User: The target is glutaredoxin from Bacillota: MKFYGTMVCPDCVKAREALNAAGVLFDYVDITVSTANMKEFLYLRDTHREFDAVKKAGAIGVPCFLQEDGSVVLDPQTLLEAAQQ

The starting antibody Fv, numbered sequentially along each chain, is: VH: DVQLVESGGGLVQPGGSRKLSCAASGFTFSDHDMHWVRQAPEKGLEWVAYISSLGEYTYYADTVKGRFTISRDNPKNTLFLQMTSLRSEDTAMYYCARDAEFSNSNAHYMDVWGAGTTVTVSS VL: DIQLTQSPASLAVSLGQRVTISCRASESLLKSKKNALQWYQQKPGQPPKLLIYAAKNLESGVPARFSGSGSGTDFSLNIHPVEEDDIAMYFCQQTLKIPFTFGGGTKLEIK

Folding the sequences together gives this model.
Amino acid sequence: MKFYGTMVCPDCVKAREALNAAGVLFDYVDITVSTANMKEFLYLRDTHREFDAVKKAGAIGVPCFLQEDGSVVLDPQTLLEAAQQ
Amino acid sequence: DVQLVESGGGLVQPGGSRKLSCAASGFTFSDHDMHWVRQAPEKGLEWVAYISSLGEYTYYADTVKGRFTISRDNPKNTLFLQMTSLRSEDTAMYYCARDAEFSNSNAHYMDVWGAGTTVTVSS
Amino acid sequence: DIQLTQSPASLAVSLGQRVTISCRASESLLKSKKNALQWYQQKPGQPPKLLIYAAKNLESGVPARFSGSGSGTDFSLNIHPVEEDDIAMYFCQQTLKIPFTFGGGTKLEIK
Repeated sequence: MKFYGTMVCPDCVKAREALNAAGVLFDYVDITVSTANMKEFLYLRDTHREFDAVKKAGAIGVPCFLQEDGSVVLDPQTLLEAAQQ
Repeated sequence: DVQLVESGGGLVQPGGSRKLSCAASGFTFSDHDMHWVRQAPEKGLEWVAYISSLGEYTYYADTVKGRFTISRDNPKNTLFLQMTSLRSEDTAMYYCARDAEFSNSNAHYMDVWGAGTTVTVSS
Repeated sequence: DIQLTQSPASLAVSLGQRVTISCRASESLLKSKKNALQWYQQKPGQPPKLLIYAAKNLESGVPARFSGSGSGTDFSLNIHPVEEDDIAMYFCQQTLKIPFTFGGGTKLEIK
């Protein structure tokens, strides 16, 4: 699972903390450290319906979680609930 | 020069209390989960407690649950272990340990350790 | 609780030889293609020092003569060639499940 975000975002910091504590593994992709990482995130944002409400609200859409099956999750609570099962 | 320095150890009577401190320097303390690990004289290592980077999540070994409390003061770069109801089997060297930064992967492992502080529980 | 069994409990070897230390877990440590197993070195009078994380990854600053192998329940730490500086206790640790248990340790001595 890839975690796209920036630690400037408080929601990303909280998601990191909760996922680490729950033992939910991820590979972190900082969207602010390179244009390659930013383009990778923007491709997801441009190609997945999960971002429709985020785009309407004028938000960036981080944290963003790309699962191994290609699905996108924007709410870390979904991942935490899945780990409990 | 990443460094962890434990303090607050010493001799204590059974049933007594002791608060350990761990001063962190040379890194962003609030980016790291933290652990306490202990080692009885001439024995192996025992994980004691975990605290998440912002302090929202804590876990304890069963041997200390209900008696020990882990906490952190991020503005002061300090980790704590409050110990109560101390027993002779709590006699050990106590290490604070930094959980690794997750920048590439978020597996738990302890990449920096302090020199330790000794707690001796004796009548 | 996940138990970790290390073997041997102690060994003595000559300088330049190969050492293999075993760690066996009571259940698989493999999750999401990663093994939650670490190796630590503890020299006399010193705190533990991380050598290997996630079974196979060498920590920065650790000599290349250290390596980790294995997956699931069976893991090994390999030291080749053994140097005098390697006199220490070696511990494996799992971090898959709370409590994050350690192996009983292996004492390495030079003949």

All structures and binding outcomes here come from computed predictions, not measurements.

The first variant is heavy-chain Y50I, replacing a tyrosine that rests against target A21. What happens?

Model: The result is a large predicted loss, so the starting design remains the reference. The antibody has no reliable placement on the target. Possibly the shorter, branched isoleucine cannot cover A21 or support neighbouring side chains as the flat ring does.

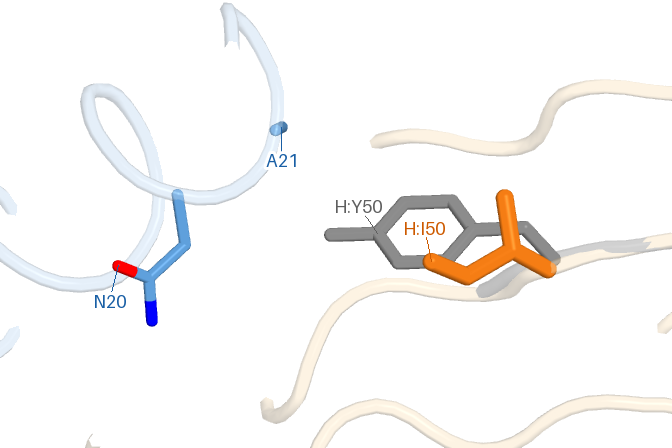
Heavy-chain Y50I is laid onto the reference pose near target N20 and A21, with the old side chain gray, the new one orange and target residues blue. Dashes in these pictures mark polar contacts in a single prediction; the text follows the consensus of the predictions, so the two can differ.

User: What about heavy-chain S53L with Y59N? S53 grazes target R16 and E17, while Y59 lies against target A21 and hydrogen-bonds to its backbone.

Model: This pair gives a predicted loss and is dropped. L53 fits against R16 and E17, and the heavy-chain D31 backbone gains a hydrogen bond to R16, but N59 makes no lasting contact. Losing the ring over A21 probably outweighs the additions, though neither mutation is isolated.

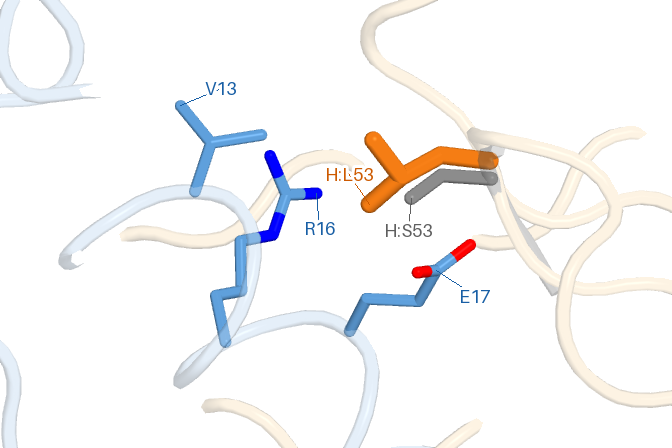
Heavy-chain S53L is shown with target V13, R16 and E17.

User: Next come heavy-chain D33E, Y57N, Y59S and S105G. On the target, D33 brushes N20, Y57 covers E17, A18 and A21, Y59 holds A21, and S105 skims F26 and D27.

Model: Together they bring a large predicted loss, and no dependable complex emerges. Replacing two aromatic rings with small polar groups plausibly uncovers the target helix, but the blame cannot be divided among the four mutations.

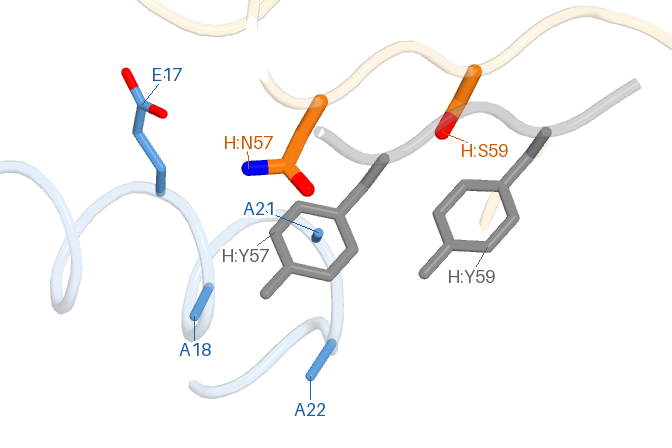
Heavy-chain Y57N and Y59S appear beside target E17, A18, A21 and A22.

User: How do heavy-chain F102Q and light-chain K33R fare? F102 nestles among target M7, R16, F26 and Y28, while K33 only just reaches target E68.

Model: Predicted binding is essentially unchanged, and the reference stays. Q102 settles against target N20, R33 has no consistent partner, and light-chain K34 loses its salt bridge to target D27. The contacts do not explain why giving up the aromatic packing costs so little.

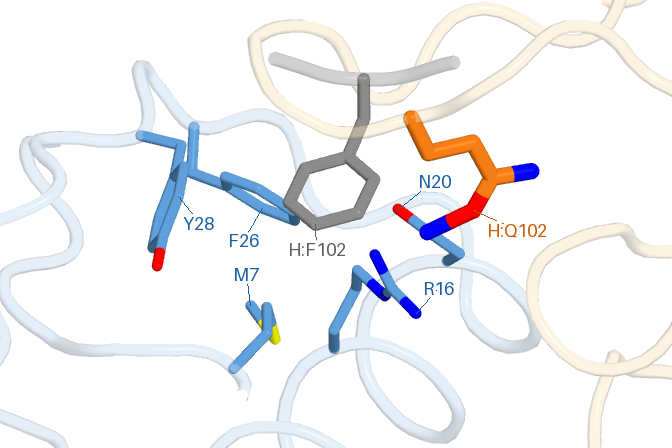
Heavy-chain F102Q is drawn with target M7, R16, N20, F26 and Y28.

User: And heavy-chain S52A alone? This serine sits against target E17 and hydrogen-bonds to it.

Model: A large predicted loss follows, leaving the binding pose uncertain. Alanine is serine without its hydroxyl, which suggests that this group is central to holding E17 in CDR-H2. A carboxylate tucked into an interface needs hydrogen-bond donors to replace the water it sheds.

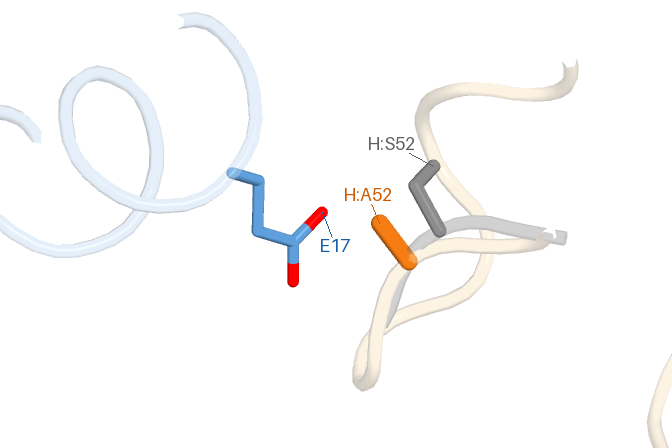
Heavy-chain S52A is shown next to target E17.

User: Consider heavy-chain L54N and G55N. Both original residues hydrogen-bond to target E17 through their backbones, and L54 also leans on target V13 and E17.

Model: The predicted loss is large, with no trustworthy pose to inspect. Glycine allows tight turns, so replacing it may distort the backbone around E17. Asparagine also suits the nonpolar V13 less well than leucine, and either mutation could be responsible.

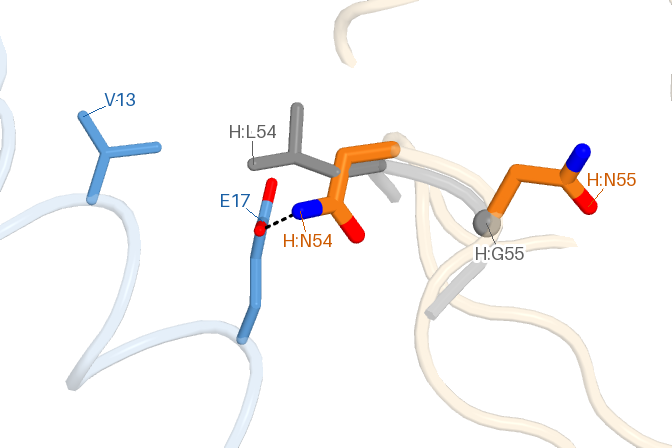
Heavy-chain L54N and G55N appear with target V13 and E17.

User: Another variant combines heavy-chain L54P, Y57W, N104F and N106Q. L54 and Y57 flank target E17, and N104 skims target F26, D27 and Y28. N106 lies along target L25 and F26, hydrogen-bonding to target N20 and the backbone of V24 and F26.

Model: It suffers a large predicted loss and finds no convincing position. Proline lacks a backbone NH to offer E17, and the longer glutamine may overshoot the partners of N106. Both explanations are tentative, since two bulky aromatics arrive as well.

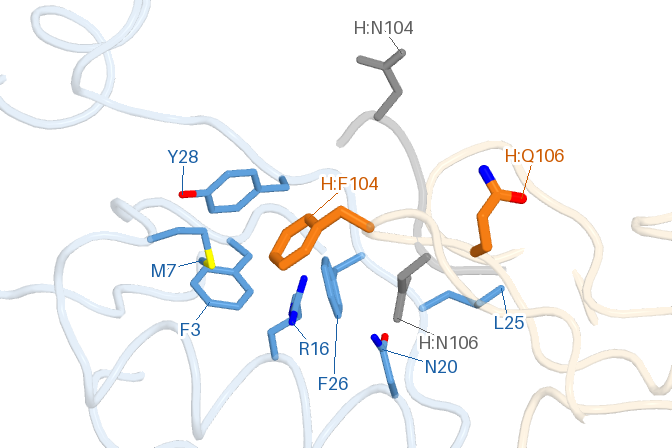
Heavy-chain N106Q and N104F are shown among target residues including N20, L25, F26 and Y28.

User: What does heavy-chain Y109R do? This CDR-H3 tyrosine has no persistent contact with the target.

Model: It yields a predicted gain and becomes the reference. R109 makes no persistent contact either, so the interface offers no direct explanation. An effect on loop shape or overall charge is conceivable.

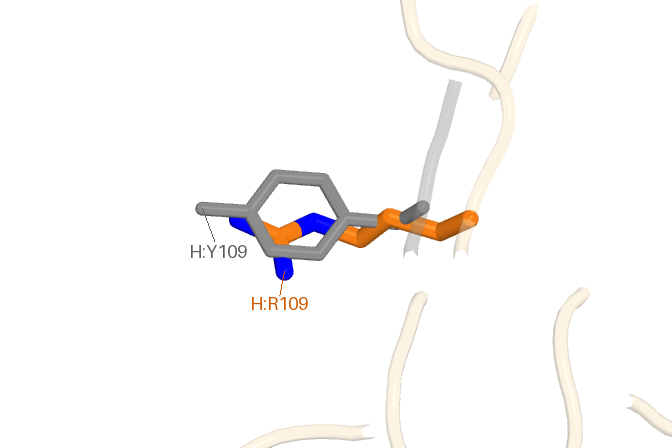
Heavy-chain Y109R is shown with no target residue near enough to draw.

User: On that background come heavy-chain D31F, E56K and S105G, plus light-chain A36L. D31 forms a salt bridge with target R16, the E56 backbone bonds to target E17, and S105 grazes target L25, F26 and D27. A36 has no regular partner.

Model: The set produces a predicted gain, and all four mutations join the reference. L36 and light-chain K31 now press against L25. F31 trades the salt bridge for a backbone hydrogen bond to R16, K56 keeps the backbone bond to E17, and G105 remains peripheral. Better burial of the hydrophobic L25 is a plausible cause, although no single mutation can take the credit.

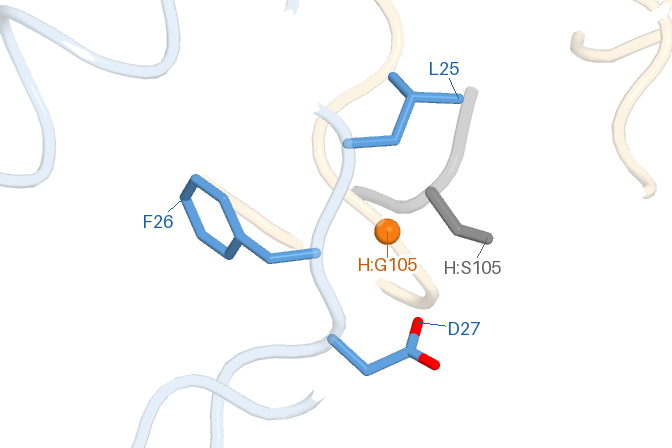
Heavy-chain S105G appears alongside target L25, F26 and D27.

User: What of heavy-chain S53T and Y59F? S53 lightly touches target R16 and E17, and Y59 meets target A21 through both packing and a hydrogen bond.

Model: The prediction stays about level, so neither is kept. T53 is as marginal as the serine, and F59 still covers A21 without the hydrogen bond. This suggests that the ring matters more than the hydroxyl at heavy-chain position 59.

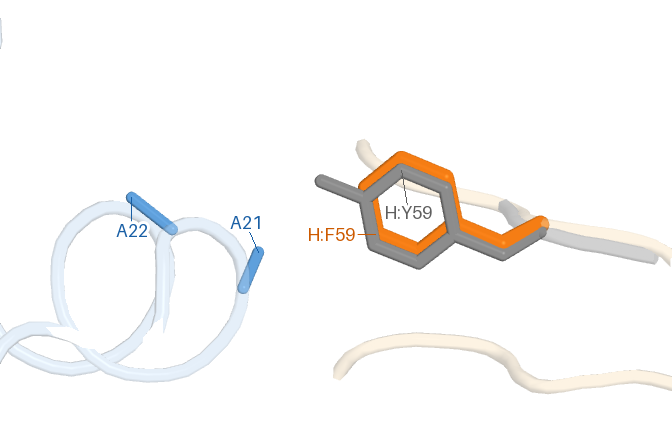
Heavy-chain Y59F is drawn beside target A21 and A22.

User: Now take heavy-chain L54V and Y57P. The leucine contacts target V13 and E17, and the tyrosine spans target E17, A18 and A21.

Model: These cause a large predicted loss, with the complex poorly defined. Proline removes a broad ring and constrains the backbone, which could disrupt CDR-H2. The shorter reach of valine may contribute too.

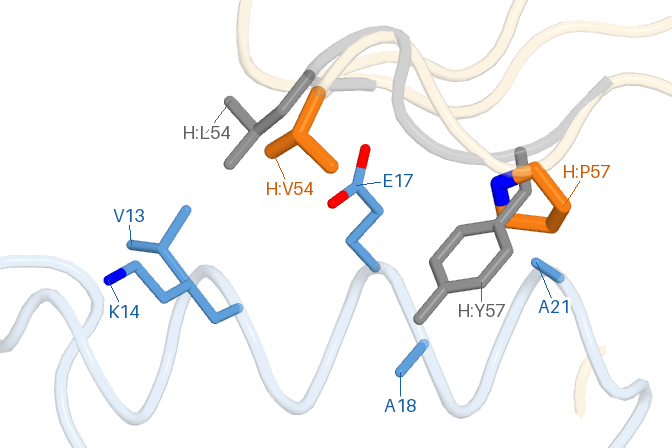
Heavy-chain L54V and Y57P are laid onto the reference pose by target V13, K14, E17, A18 and A21.

User: How about heavy-chain F31E, S53E and L54R with light-chain K31Q? F31 bonds through its backbone to target R16, S53 brushes target R16 and E17, and L54 meets target V13 and E17. K31 touches target L25 and bonds to the target G23 backbone.

Model: No clear change is predicted, and the reference stands. E53 forms a salt bridge with R16, while R54 forms one with E17, keeps its backbone bond and reaches target K14. Heavy-chain E31 hardly meets R16, and light-chain Q31 preserves the lysine's contacts. The new charge pairs may only repay the cost of shedding water and the contacts given up.

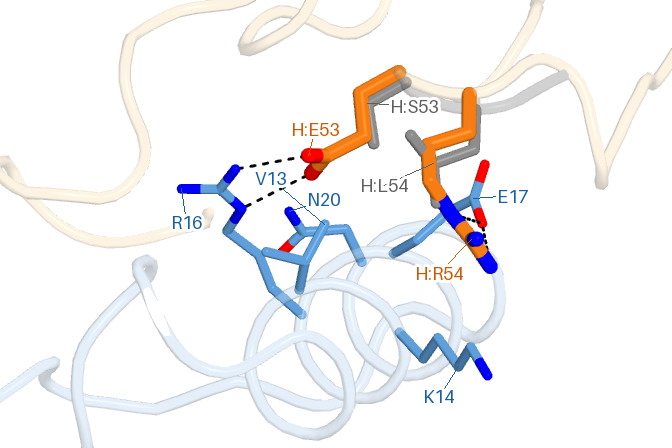
Heavy-chain L54R and S53E are shown with target V13, K14, R16, E17 and N20.

User: Heavy-chain S52Q and Y59A alter the residues that hydrogen-bond to target E17 and the target A21 backbone. What is the effect?

Model: There is a large predicted loss, and the antibody cannot be placed with certainty. Glutamine can donate hydrogen bonds but is probably too long for the serine's niche, while alanine removes the ring over A21. Their separate costs are unknown.

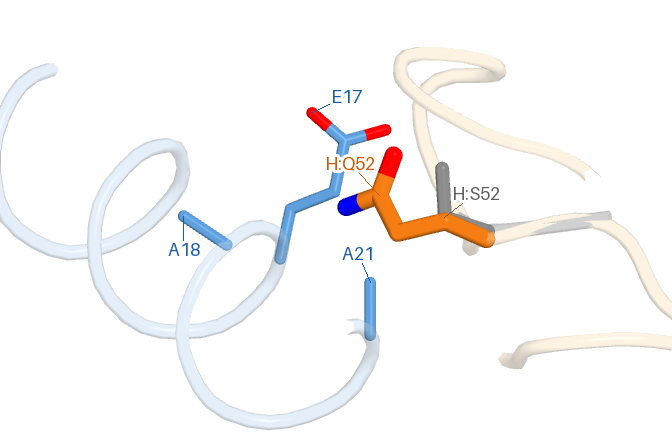
Heavy-chain S52Q is laid onto the reference pose near target E17, A18 and A21.

User: What happens with heavy-chain Y57G by itself, where the ring lies across target E17, A18 and A21?

Model: That one mutation is enough for a large predicted loss, with no well-defined pose. The small alanines leave a flat patch on the target helix that likely suits tyrosine. Glycine offers no cover and may also loosen the loop.

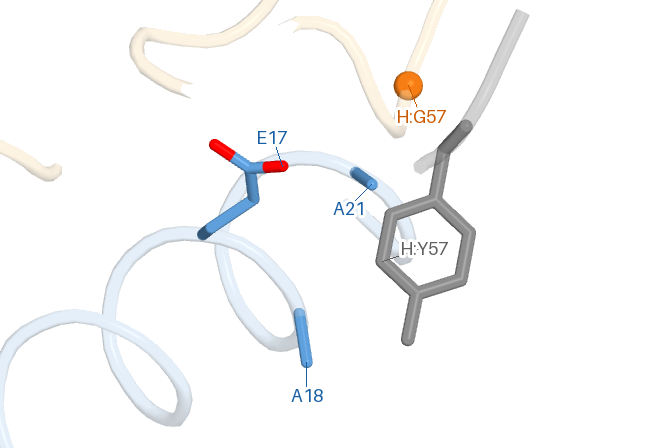
Heavy-chain Y57G appears with target E17, A18 and A21.

User: And heavy-chain Y50P, at another tyrosine touching target A21?

Model: The outcome is a large predicted loss. P50 makes no sustained contact, and heavy-chain Y59 loses its hydrogen bond to the A21 backbone. Taken with Y50I, this suggests that Y50 both covers A21 and helps position its neighbour.

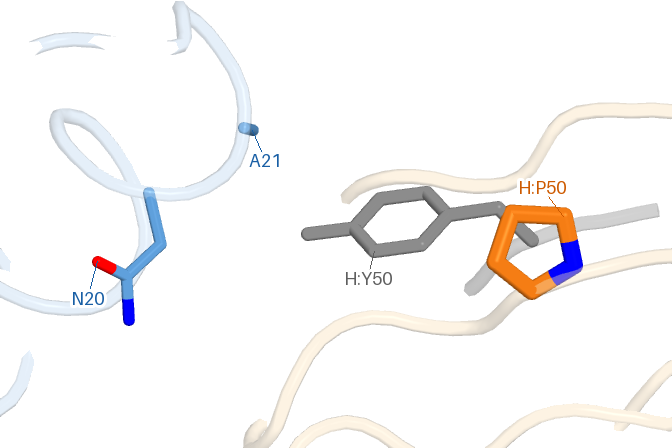
Heavy-chain Y50P is drawn near target N20 and A21.

User: Next are heavy-chain F31R and S53L. F31 has a backbone hydrogen bond to target R16, and S53 makes only glancing contact with target R16 and E17.

Model: A predicted gain makes this variant the reference. R31 keeps the backbone bond and adds contact with target M7, while L53 lies against R16 and E17. Long charged side chains have nonpolar stems, so added packing may explain the result. Since S53L also appears in the earlier loss with Y59N, Y59N looks the likelier culprit there, though the backgrounds differ.

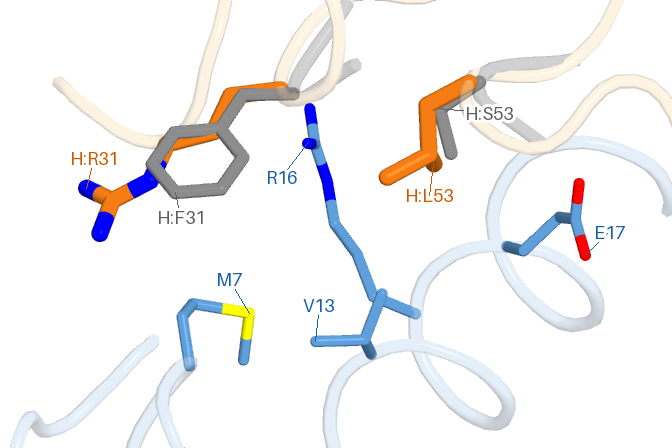
Heavy-chain S53L and F31R are shown with target M7, V13, R16 and E17.

User: How does heavy-chain F102R compare? The phenylalanine sits among target M7, R16, F26 and Y28.

Model: It registers a predicted loss and is not kept. R102 turns to hydrogen-bond with target N20 and the target V24 backbone, and heavy-chain N106 loses those same bonds. Light-chain S32 also loses contact with target L25. Glutamine leaves the aromatic patch too, without a clear penalty, so competition with N106 seems the better explanation.

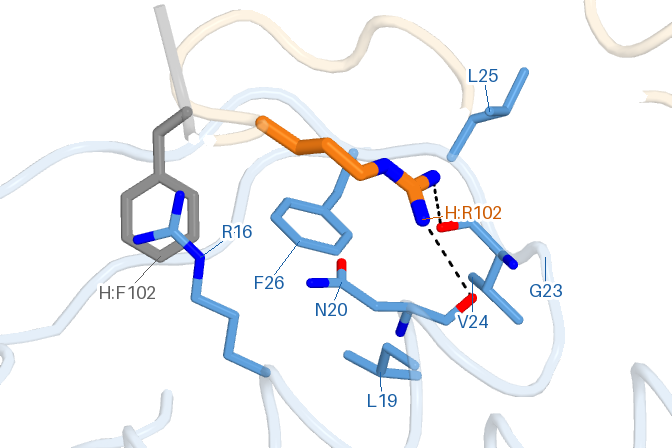
Heavy-chain F102R appears among target residues including R16, N20, V24, L25 and F26.

User: What about heavy-chain L54M, G55A, Y57W and N106D? L54, G55 and Y57 surround target E17, while N106 bonds to target N20 and the backbone of target V24 and F26.

Model: This combination shows a large predicted loss. M54, A55 and W57 retain their helix contacts, with M54 adding target K14, but D106 merely brushes target L25 and F26. Heavy-chain G105 gains a backbone bond to target D27, while light-chain S32 loses L25 and light-chain K34 loses its D27 salt bridge. N106D is the main suspect, though not isolated, because aspartate cannot donate hydrogen bonds as the asparagine amide does.

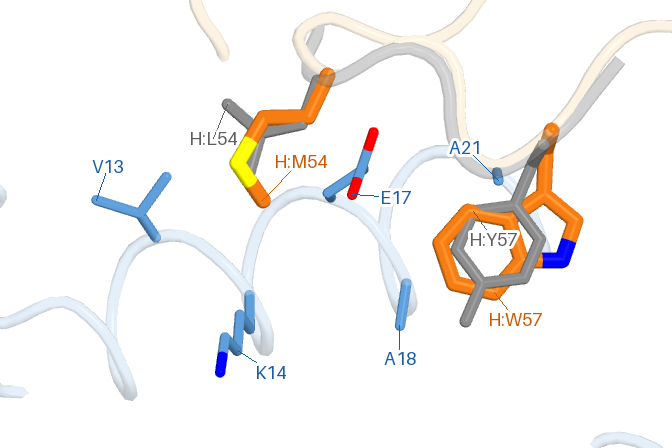
Heavy-chain Y57W and L54M are drawn with target V13, K14, E17, A18 and A21.

User: Which design is best overall?

Model: It is the reference carrying heavy-chain D31R, S53L, E56K, S105G and Y109R with light-chain A36L. It shows a large predicted gain over the start and has a confidently modelled interface.

Its sequence is: VH: DVQLVESGGGLVQPGGSRKLSCAASGFTFSRHDMHWVRQAPEKGLEWVAYISLLGKYTYYADTVKGRFTISRDNPKNTLFLQMTSLRSEDTAMYYCARDAEFSNGNAHRMDVWGAGTTVTVSS VL: DIQLTQSPASLAVSLGQRVTISCRASESLLKSKKNLLQWYQQKPGQPPKLLIYAAKNLESGVPARFSGSGSGTDFSLNIHPVEEDDIAMYFCQQTLKIPFTFGGGTKLEIK

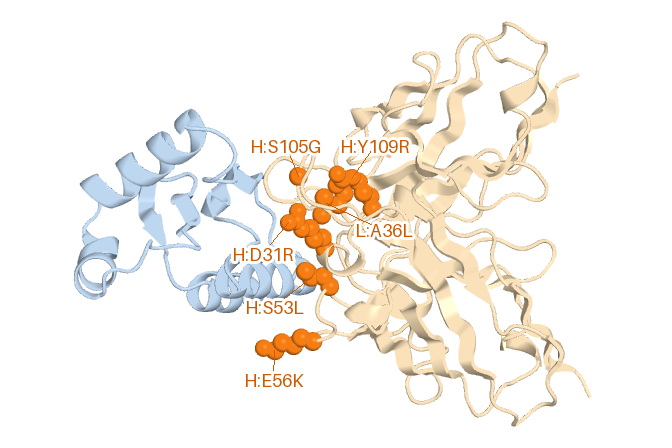
The final complex shows the target in pale blue and the antibody in pale orange, with side chains that differ from the start as orange spheres.

User: What does this target want from a binder?

Model: The predictions favor a close grip on the target helix. Target E17 is held by the small hydroxyl side chain of heavy-chain S52 and the backbone of heavy-chain positions 54 to 56, with glycine at 55. Target A21 is covered by heavy-chain Y50, Y57 and Y59, where phenylalanine appears acceptable at 59.

Beside the helix, they favor the amide of heavy-chain N106 for target N20 and the nearby backbone. Extra packing from heavy-chain R31 and L53 and light-chain L36 accompanies predicted gains, always in combinations, while heavy-chain R109 helps for no visible reason.

They disfavor shrinking the three tyrosines, replacing S52, putting proline in CDR-H2, and disturbing N106, whether directly or through arginine at heavy-chain position 102. The variant with added salt bridges to the helix brings no clear predicted benefit, so the favored approach is to preserve the central hydrogen bonds and aromatic rings and add packing around them.